User: The target is acylphosphatase from an Elusimicrobiota bacterium: MDKIIIKIYGRVQGIGYRWFIYEIAQKYSLCGWVQNMDDGSVECGVKGLGDDINKFIDEIKKNYILAVVENIEIIKAENVEFPENFIIRR
The starting antibody Fv, numbered sequentially along each chain: VH: EVQLVESGGGLVQPGGSLRLSCAASGFDFDRSNIHWVRQAPGKGLEWVAYIEPDSGVTSYADSVKGRFTISADTSKNTAYLQMNSLRAEDTAVYYCARNYFGYDWATGTFGGLPMDYWGQGTLVTVSS VL: DIQMTQSPSSLSASVGDRVTITCRASQSIKDVLAWYQQKPGKAPKLLIYSASTLQSGVPSRFSGSRSGTDFTLTISSLQPEDFATYYCQQALGPPLTFGQGTKVEIK

Folding the sequences together gives this model.
Amino acid sequence: MDKIIIKIYGRVQGIGYRWFIYEIAQKYSLCGWVQNMDDGSVECGVKGLGDDINKFIDEIKKNYILAVVENIEIIKAENVEFPENFIIRR
Amino acid sequence: EVQLVESGGGLVQPGGSLRLSCAASGFDFDRSNIHWVRQAPGKGLEWVAYIEPDSGVTSYADSVKGRFTISADTSKNTAYLQMNSLRAEDTAVYYCARNYFGYDWATGTFGGLPMDYWGQGTLVTVSS
Amino acid sequence: DIQMTQSPSSLSASVGDRVTITCRASQSIKDVLAWYQQKPGKAPKLLIYSASTLQSGVPSRFSGSRSGTDFTLTISSLQPEDFATYYCQQALGPPLTFGQGTKVEIK
């Protein structure tokens, strides 16, 4: 089980992107969260199988027509508590 | 059954204030954007503002920035448009409409349908 | 801001005619374009979304297409109930701008 935090930059808030990410996380049985950040970015933390996480990342970068994903930062999730499900944080 | 019902329209003097309500039912309010769109008598449609109720993210047309405030109460499935410093050119029928975020099984895609359900509209008249 | 230039502003046609209405976006909006029908005294009704996808319950005589930033609504055989004003709208991002509208009158 891998744990990462992904920070997504671009035009990504106010367009239903967190709900899209939620659905993709369900598709790959990932635990974690997705949240709008004050700087206009979207942050998600994911815990799951590495191959599933890679597919998740590919889908959230490419497969939501309203989103403009300009940059993604990926960080190992050291010392981070993960929920048992996938939740939307406000 | 998806429903949106506007209320709060009426006659108001220039410089006055009015608050419109959009009561929603039959869908997951948090999975939507709620828009206000207005139509002056004999004119076309003009987008006014939206809110994503779940997050509180908003956006406004330039014509109303600083005068209008959109808000939502997710516990009541209701969006509001607070209109201040009203002008004659704000006279219009005000519609609320939803943009819902979900899978469209007909296309096999996820995304918001642009304004697929609209309310009946509420008339705002700004006149001396 | 993305301007939507819609033409014609009005047209008259007979029942059974093929009617074509166009919109041009001032910049790319991908396929994120909707068409609405509005009858007098009524709210707009969504006809087509994503440029070419027919909303559920909309008759198949309505169709939409895109070529670059040019979008077309076609009514293949005009019916008496198609008597309305039609609007395009870009839905890619705010401000969510509408075209000026096309009033379709039946002779």
């Amino acid at each position: 089980m891998d744990k990462i935090i992904i920070k997504i930059y671009g035009r990504v808030q106010g367009i239903g992107y967190r709900w899209f990410i939620y659905e993709i996380a369900q598709k790959y049985s990932l635990c974690g969260w997705v949240q709008n950040m004050d700087d206009g970015s979207v942050e998600c933390g994911v815990k799951g199988l590495g191959d599933d996480i890679n597919k998740f990342i590919d889908e959230i970068k490419k497969n939501y027509i309203l989103a403009v994903v300009e940059n993604i930062e990926i960080i190992k999730a050291e010392n981070v508590e993960f929920p048992e499900n996938f939740i939307i944080r406000r | 059954e998806v429903q949106l019902v506007e209320s709060g329209g009426g006659l108001v003097q220039p410089g006055g204030s009015l608050r419109l309500s959009c009561a929603a039912s039959g869908f997951d309010f948090d999975r939507s954007n709620i828009h206000w769109v207005r139509q002056a008598p004999g004119k076309g449609l003009e987008w006014v503002a939206y809110i994503e109720p779940d997050s509180g993210v908003t956006s406004y047309a330039d014509s109303v920035k600083g005068r209008f405030t959109i808000s939502a109460d997710t516990s009541k499935n209701t969006a509001y448009l607070q209109m201040n410093s009203l002008r004659a050119e704000d006279t219009a029928v005000y519609y609320c409409a939803r943009n819902y975020f979900g899978y469209d099984w007909a296309t096999g895609t996820f995304g918001g349908l642009p304004m697929d359900y609209w309310g009946q509209g509420t008339l705002v008249t700004v006149s001396s | 801001d993305i301007q939507m230039t819609q033409s014609p502003s009005s047209l008259s046609a007979s029942v059974g005619d093929r009617v074509t209405i166009t919109c041009r976006a001032s910049q790319s909006i991908k396929d994120v374009l909707a068409w609405y029908q509005q009858k007098p005294g009524k709210a707009p009704k969504l006809l087509i979304y994503s440029a070419s996808t027919l909303q559920s319950g909309v008759p198949s005589r309505f169709s939409g297409s895109r070529s670059g930033t040019d979008f077309t609504l076609t009514i293949s055989s005009l019916q008496p109930e198609d008597f309305a004003t039609y609007y395009c709208q870009q839905a890619l991002g705010p401000p969510l701008t509408f075209g000026q509208g096309t009033k379709v009158e039946i002779k």

Model: All structures and outcomes here are computed predictions, not measurements.

User: Suppose the heavy chain acquires alanine in place of Glu52, tryptophan in place of Asp54 and methionine in place of Phe110. Which way does binding move?

Model: Sharply downward, the prediction says. No reliable pose emerges. Both acids originally pair with target Arg18, so losing them plausibly hurts, though the swaps aren't separated.

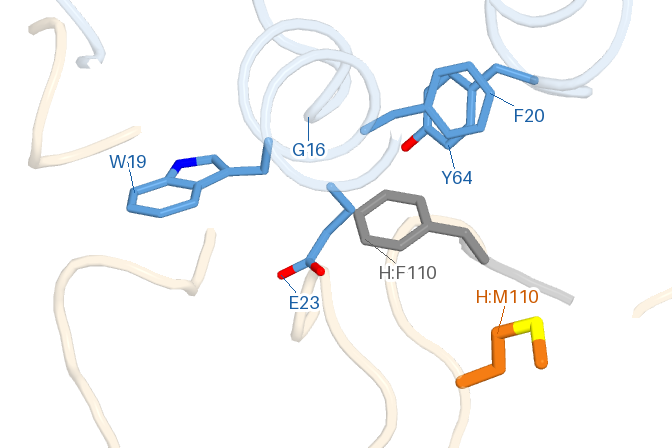
Methionine (orange) in place of heavy-chain Phe110 (gray), overlaid on the earlier pose near target Trp19, Phe20 and Tyr64 (blue). Here and below, any dashes link polar atoms that lie close in one sampled model; the text follows the consensus of the predictions, so the two can differ.

User: Briefly: glutamate in place of heavy-chain Pro114, tyrosine in place of light-chain Leu92, and binding?

Model: Predicted to improve, so both carry forward. Tyr92 keeps the backbone hydrogen bond to target Arg11 and adds packing against Arg11 and Leu66. Position 114 makes no lasting contact either way. Neither swap earns sole credit.

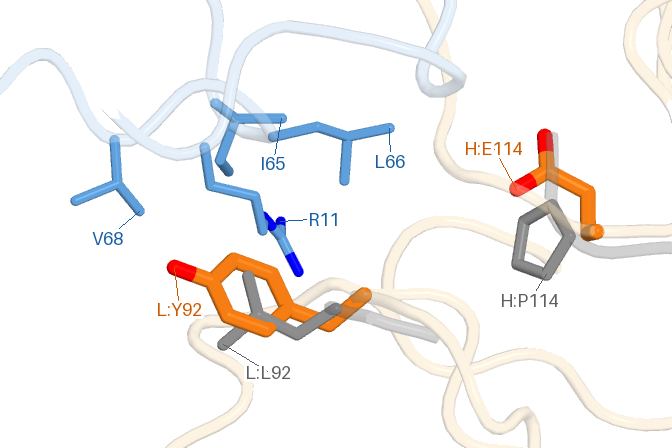
Light-chain Tyr92 and heavy-chain Glu114, with target Arg11 and Leu66.

User: With arginine in place of heavy-chain Phe101 and tyrosines in place of light-chain Gly93 and Pro94, is binding stronger or weaker?

Model: Much weaker, as modelled. All three form new contacts, but packing is lost on target Gly14, Ile15 and Glu23. Arginine may suit Phe101's largely nonpolar site poorly.

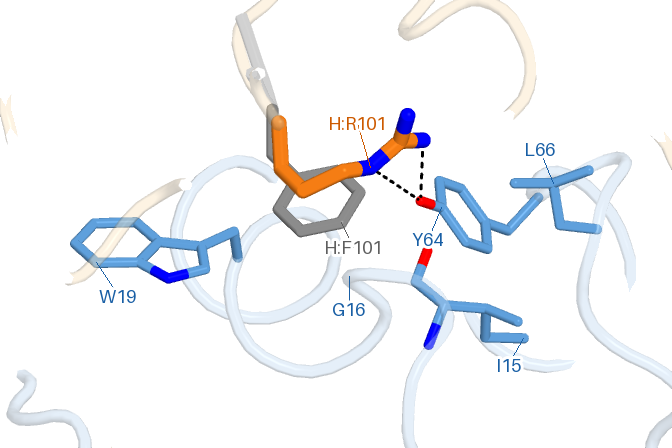
Heavy-chain Arg101, with target Ile15, Trp19 and Tyr64.

User: Do alanine in place of heavy-chain Pro53, proline in place of heavy-chain Phe110 and aspartate in place of light-chain Gly93 compromise binding?

Model: No, they're a predicted improvement and join the incumbent. Asp93 forms a salt bridge with target Arg11, and heavy-chain Glu52 gains hydrogen bonds to the target's backbone. These may outweigh Pro110's reduced packing, now only on target Tyr64. Ala53 makes no steady contact.

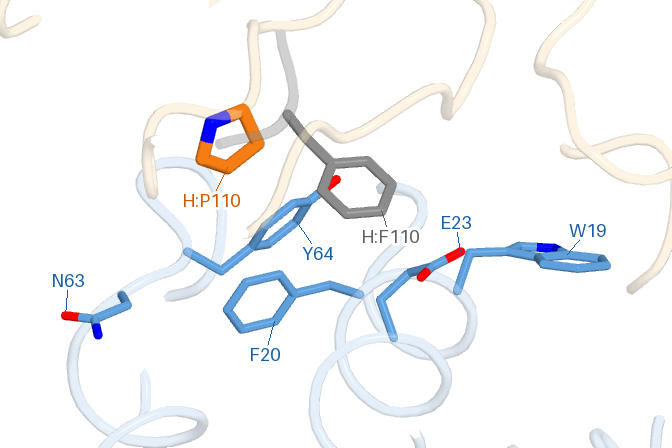
Heavy-chain Pro110, with target Phe20 and Tyr64.

User: True or false: isoleucine in place of heavy-chain Val57 changes binding very little.

Model: True, by prediction. The longer side chain reaches target Gln13 as well as Gly14, without evident benefit. Valine stays.

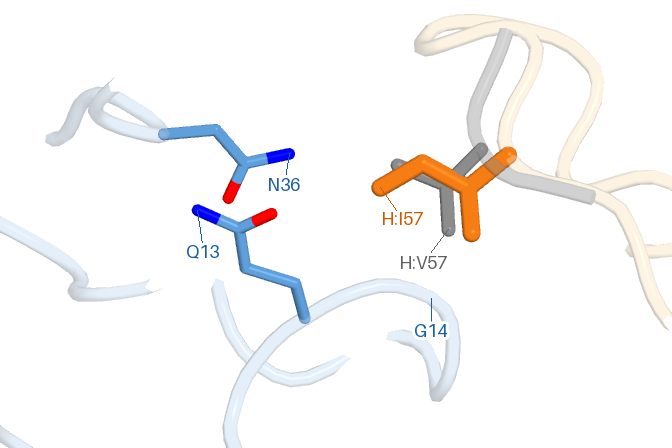
Heavy-chain Ile57, with target Gln13 and Gly14.

User: Where does binding go with aspartate in place of heavy-chain Ser55, lysine in place of heavy-chain Trp105 and phenylalanine in place of light-chain Leu96?

Model: Far downward, most likely. Asp55 hydrogen-bonds to target Asn36, but Lys105 drops tryptophan's packing and hydrogen bond with target Glu23, and heavy-chain Glu52 loses its hold on the target's backbone. Either loss could matter. Phe96 makes no steady contact.

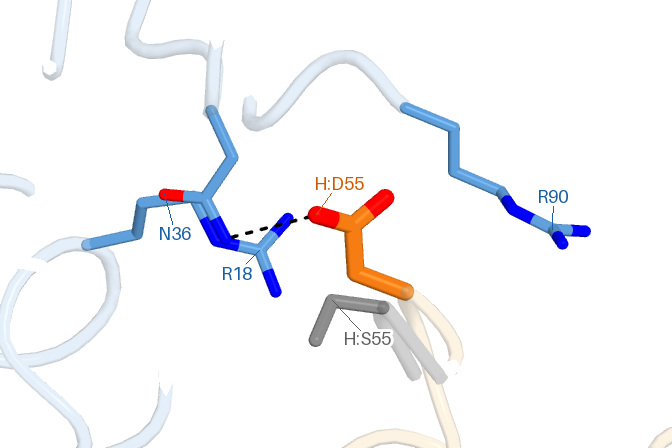
Heavy-chain Asp55, with target Arg18 and Asn36.

User: What about phenylalanine in place of heavy-chain Tyr50?

Model: It impairs predicted binding. Without the hydroxyl, the ring touches target Gly14 but cannot hydrogen-bond to its backbone. Heavy-chain Glu52 also loses backbone bonds, so the cost may lie in the rearranged network.

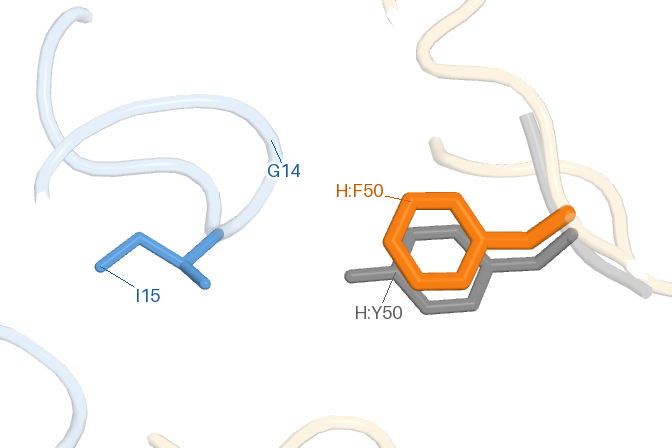
Heavy-chain Phe50, with target Gly14 and Ile15.

User: Stronger or weaker with glutamine in place of heavy-chain Asn99?

Model: Stronger, as computed, and it carries forward. Gln99 only grazes target Leu66, so the benefit looks indirect: heavy-chain Asn33 regains a hydrogen bond to target Gly14, while heavy-chain Tyr103 and Trp105 pick up packing on the target's Glu23 and Gln26, respectively.

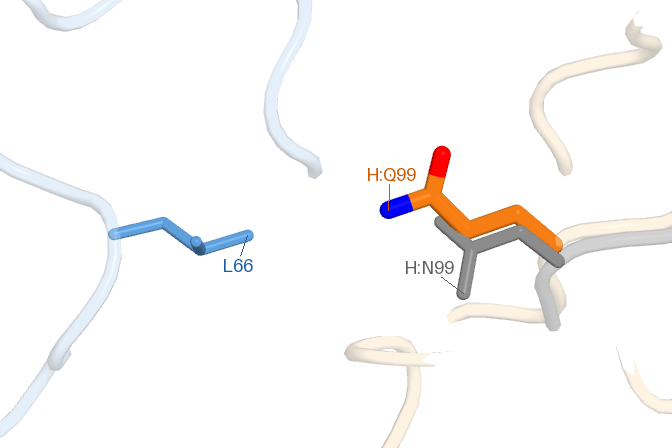
Heavy-chain Gln99, with target Leu66.

User: Does proline in place of heavy-chain Gly112 compromise binding?

Model: No, it's predicted to match the incumbent, which stays. A faint touch on target Leu66 disappears, and neighboring heavy-chain Leu113 trades target Ile65 for Tyr64, apparently an even exchange.

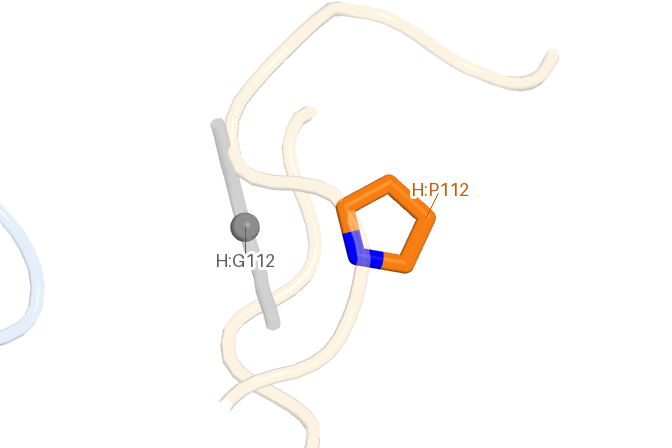
Heavy-chain Pro112, with the old binder overlaid on the new pose and no target residue close enough to draw.

User: True or false: on the heavy chain, leucine in place of Glu52, tyrosine in place of Phe101 and arginine in place of Tyr103 change little.

Model: False; predicted binding deteriorates badly, with no trustworthy pose. The swaps remove the charge facing target Arg18 and alter two rings that lie against the target's Trp19 and Phe20. This trial can't apportion blame.

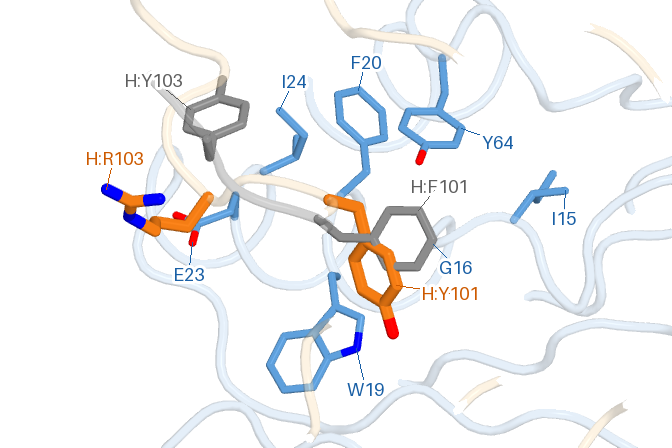
Heavy-chain Tyr101 and Arg103, overlaid on the earlier pose near target Trp19, Phe20 and Glu23.

User: If the heavy chain acquires tyrosine in place of Arg31 and threonine in place of Asn33, where does binding move?

Model: Steeply downward, most likely, without a dependable pose. Tyrosine cannot reproduce Arg31's salt bridge to target Glu23, and threonine may be too short for Asn33's bond to target Gly14.

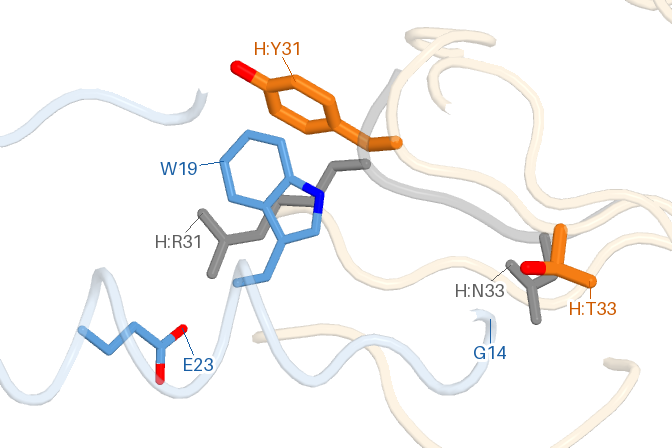
Heavy-chain Tyr31 and Thr33, with target Gly14, Trp19 and Glu23.

User: Briefly: serine in place of light-chain Tyr92?

Model: No predicted effect, so tyrosine stays. The hydrogen bond to target Arg11 uses the binder's backbone and survives, suggesting the ring is dispensable in this incumbent.

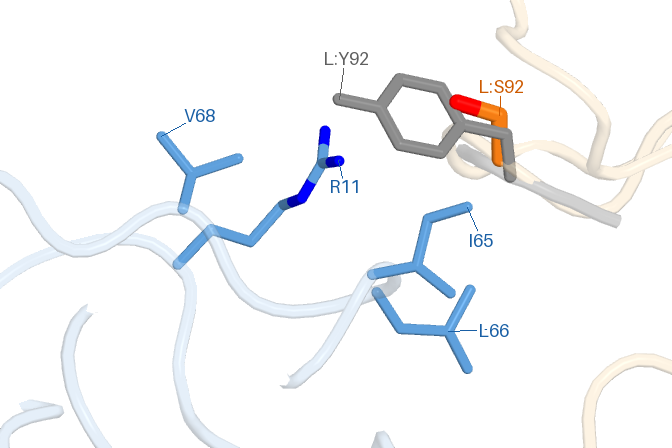
Light-chain Ser92, with target Arg11 and Leu66.

User: Would leucine in place of heavy-chain Glu52, alone, make a stronger or weaker binder?

Model: Far weaker, by prediction. Glutamate pairs with target Arg18 and hydrogen-bonds to Asn36 and the Gly16 backbone. Nonpolar leucine can do neither and merely brushes the site. This swap could account for the earlier three-swap result that includes it.

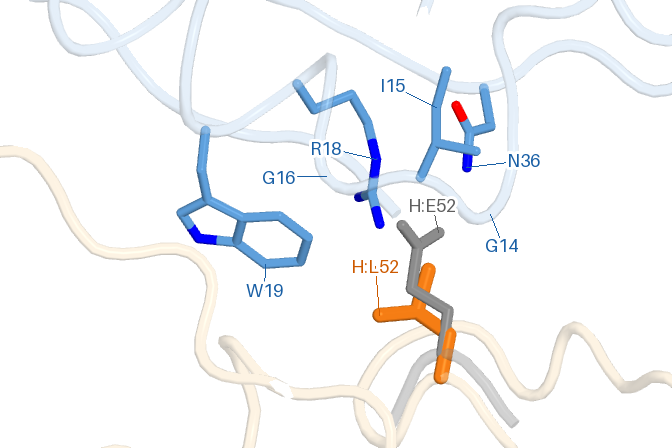
Heavy-chain Leu52, with target Gly16, Arg18 and Asn36.

User: On the heavy chain, do tyrosine in place of Asn33, serine in place of Tyr50 and leucine in place of Tyr103 compromise binding?

Model: Yes, severely, as modelled. Tyr33 bonds to the backbone of target Gly14 and Ile15, but Ser50 loses contact and Leu103 gives up packing on target Phe20 and Glu23. The smaller side chains may leave gaps.

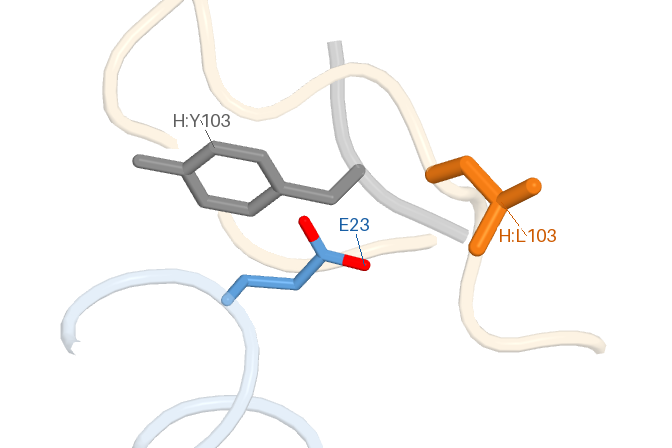
Heavy-chain Leu103 near target Glu23, with the old binder overlaid on the new pose.

User: True or false: phenylalanine in place of heavy-chain Tyr103 and threonine in place of heavy-chain Gly111 change little.

Model: True, as computed; neither is kept. Phe103 preserves the packing and adds target Ile24, suggesting the ring matters more than the hydroxyl. Thr111 makes no steady contact, and heavy-chain Asp30 loses its salt bridge to target Arg90.

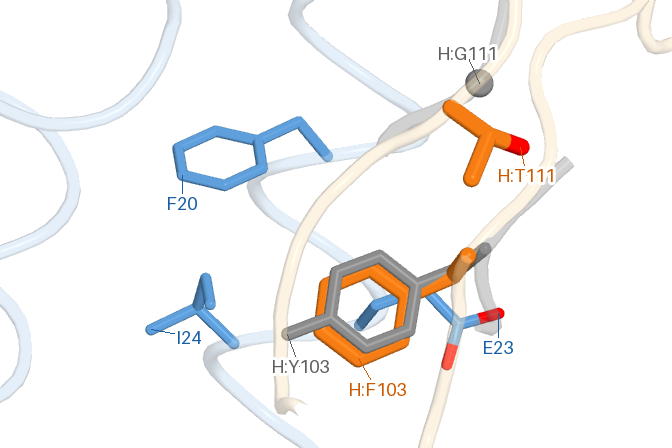
Heavy-chain Phe103 and Thr111, with target Phe20, Glu23 and Ile24.

User: Which way does binding go with isoleucine in place of heavy-chain Leu113 and serine in place of light-chain Val32?

Model: Downward, most likely. Both original residues cover target Ile65 and Leu66. Ile113 keeps only Ile65, and small, polar Ser32 scarcely reaches either, probably leaving this greasy patch less buried.

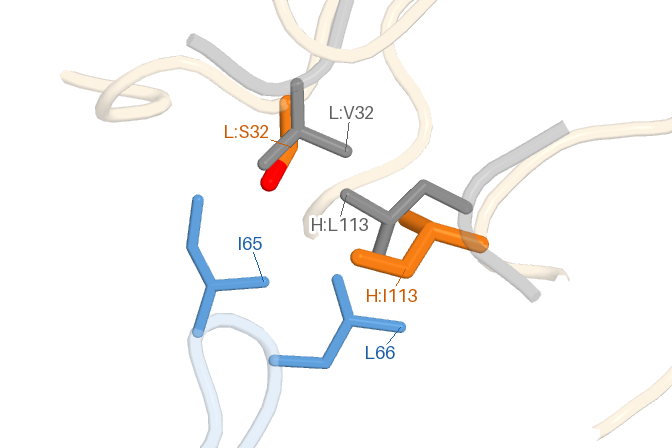
Heavy-chain Ile113 and light-chain Ser32, with target Ile65 and Leu66.

User: And tyrosine in place of heavy-chain Phe101, aspartate in place of heavy-chain Gly111 and tyrosine in place of light-chain Asp93?

Model: They greatly impair predicted binding. Tyr101 keeps its packing and adds a hydrogen bond to target Gly16, but Tyr93 forfeits the salt bridge to target Arg11, and Asp111 brings charge beside the target's nonpolar Ile65 and Leu66. Those two are plausible culprits.

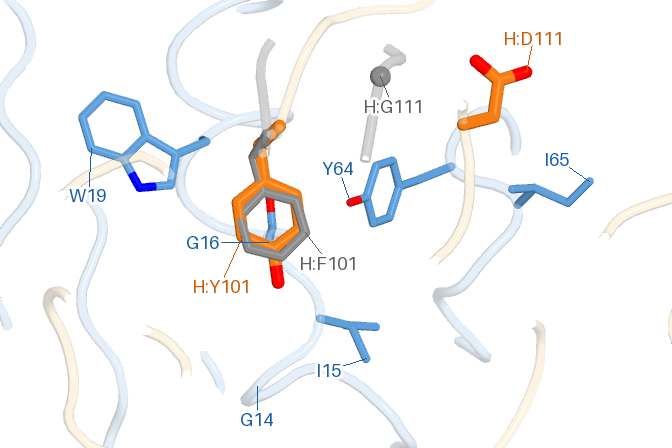
Heavy-chain Tyr101 and Asp111, with target Gly16, Trp19 and Ile65.

User: Stronger or weaker with leucine in place of heavy-chain Tyr50, isoleucine in place of heavy-chain Val57 and glycine in place of light-chain Asp31?

Model: Neither; predicted binding is comparable, and the incumbent stays. Leu50 loses the hydrogen bond to target Gly14, so that bond isn't always essential. Ile57 keeps valine's contacts, and Gly31 drops a marginal one. Extra light-chain packing on target Arg11 and Leu66 may compensate.

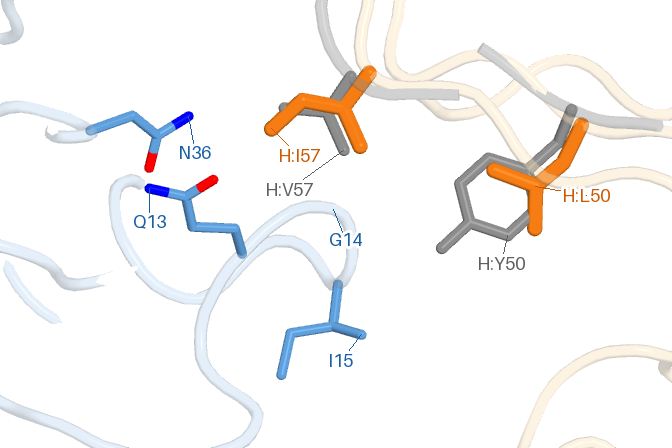
Heavy-chain Ile57 and Leu50, with target Gln13 and Gly14.

User: Which design is best overall, and what does this target want?

Model: The best carries heavy-chain Ala53, Gln99, Pro110 and Glu114 with light-chain Tyr92 and Asp93, and is predicted to bind far better than the start: VH: EVQLVESGGGLVQPGGSLRLSCAASGFDFDRSNIHWVRQAPGKGLEWVAYIEADSGVTSYADSVKGRFTISADTSKNTAYLQMNSLRAEDTAVYYCARQYFGYDWATGTPGGLEMDYWGQGTLVTVSS VL: DIQMTQSPSSLSASVGDRVTITCRASQSIKDVLAWYQQKPGKAPKLLIYSASTLQSGVPSRFSGSRSGTDFTLTISSLQPEDFATYYCQQAYDPPLTFGQGTKVEIK

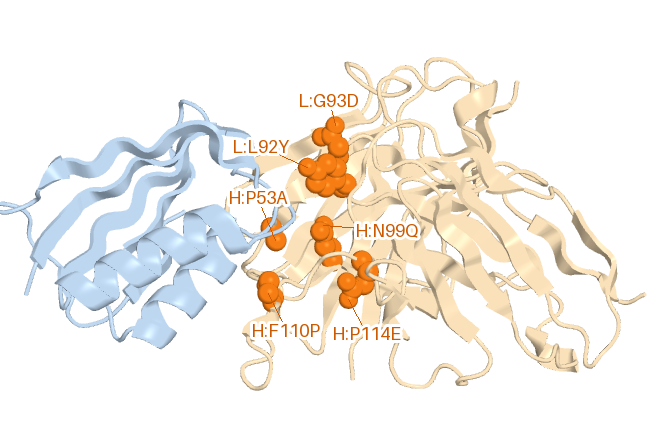
The final complex, target pale blue and binder pale orange, with changed side chains as orange spheres.

The predictions favor complementary charges: most clearly heavy-chain Glu52 at target Arg18, with heavy-chain Asp54 alongside, light-chain Asp93 at target Arg11, and heavy-chain Arg31 at target Glu23. They favor heavy-chain Asn33 and Tyr50 bonding to the target's Gly14 backbone, and glutamine at heavy-chain 99, apparently as indirect support.

They also favor aromatic rings at heavy-chain 101, 103 and 105 along the target's helix from Trp19 to Lys27, and nonpolar heavy-chain Leu113 and light-chain Val32 over target Ile65 and Leu66. Heavy-chain 57 and 112 and light-chain 92 tolerate the substitutions tried.

Above all, they argue against a nonpolar residue at heavy-chain 52. Less certainly, since those swaps come in groups, they discourage breaking the salt bridges to target Arg11 and Glu23, or putting charged or small polar side chains where rings and nonpolar groups pack.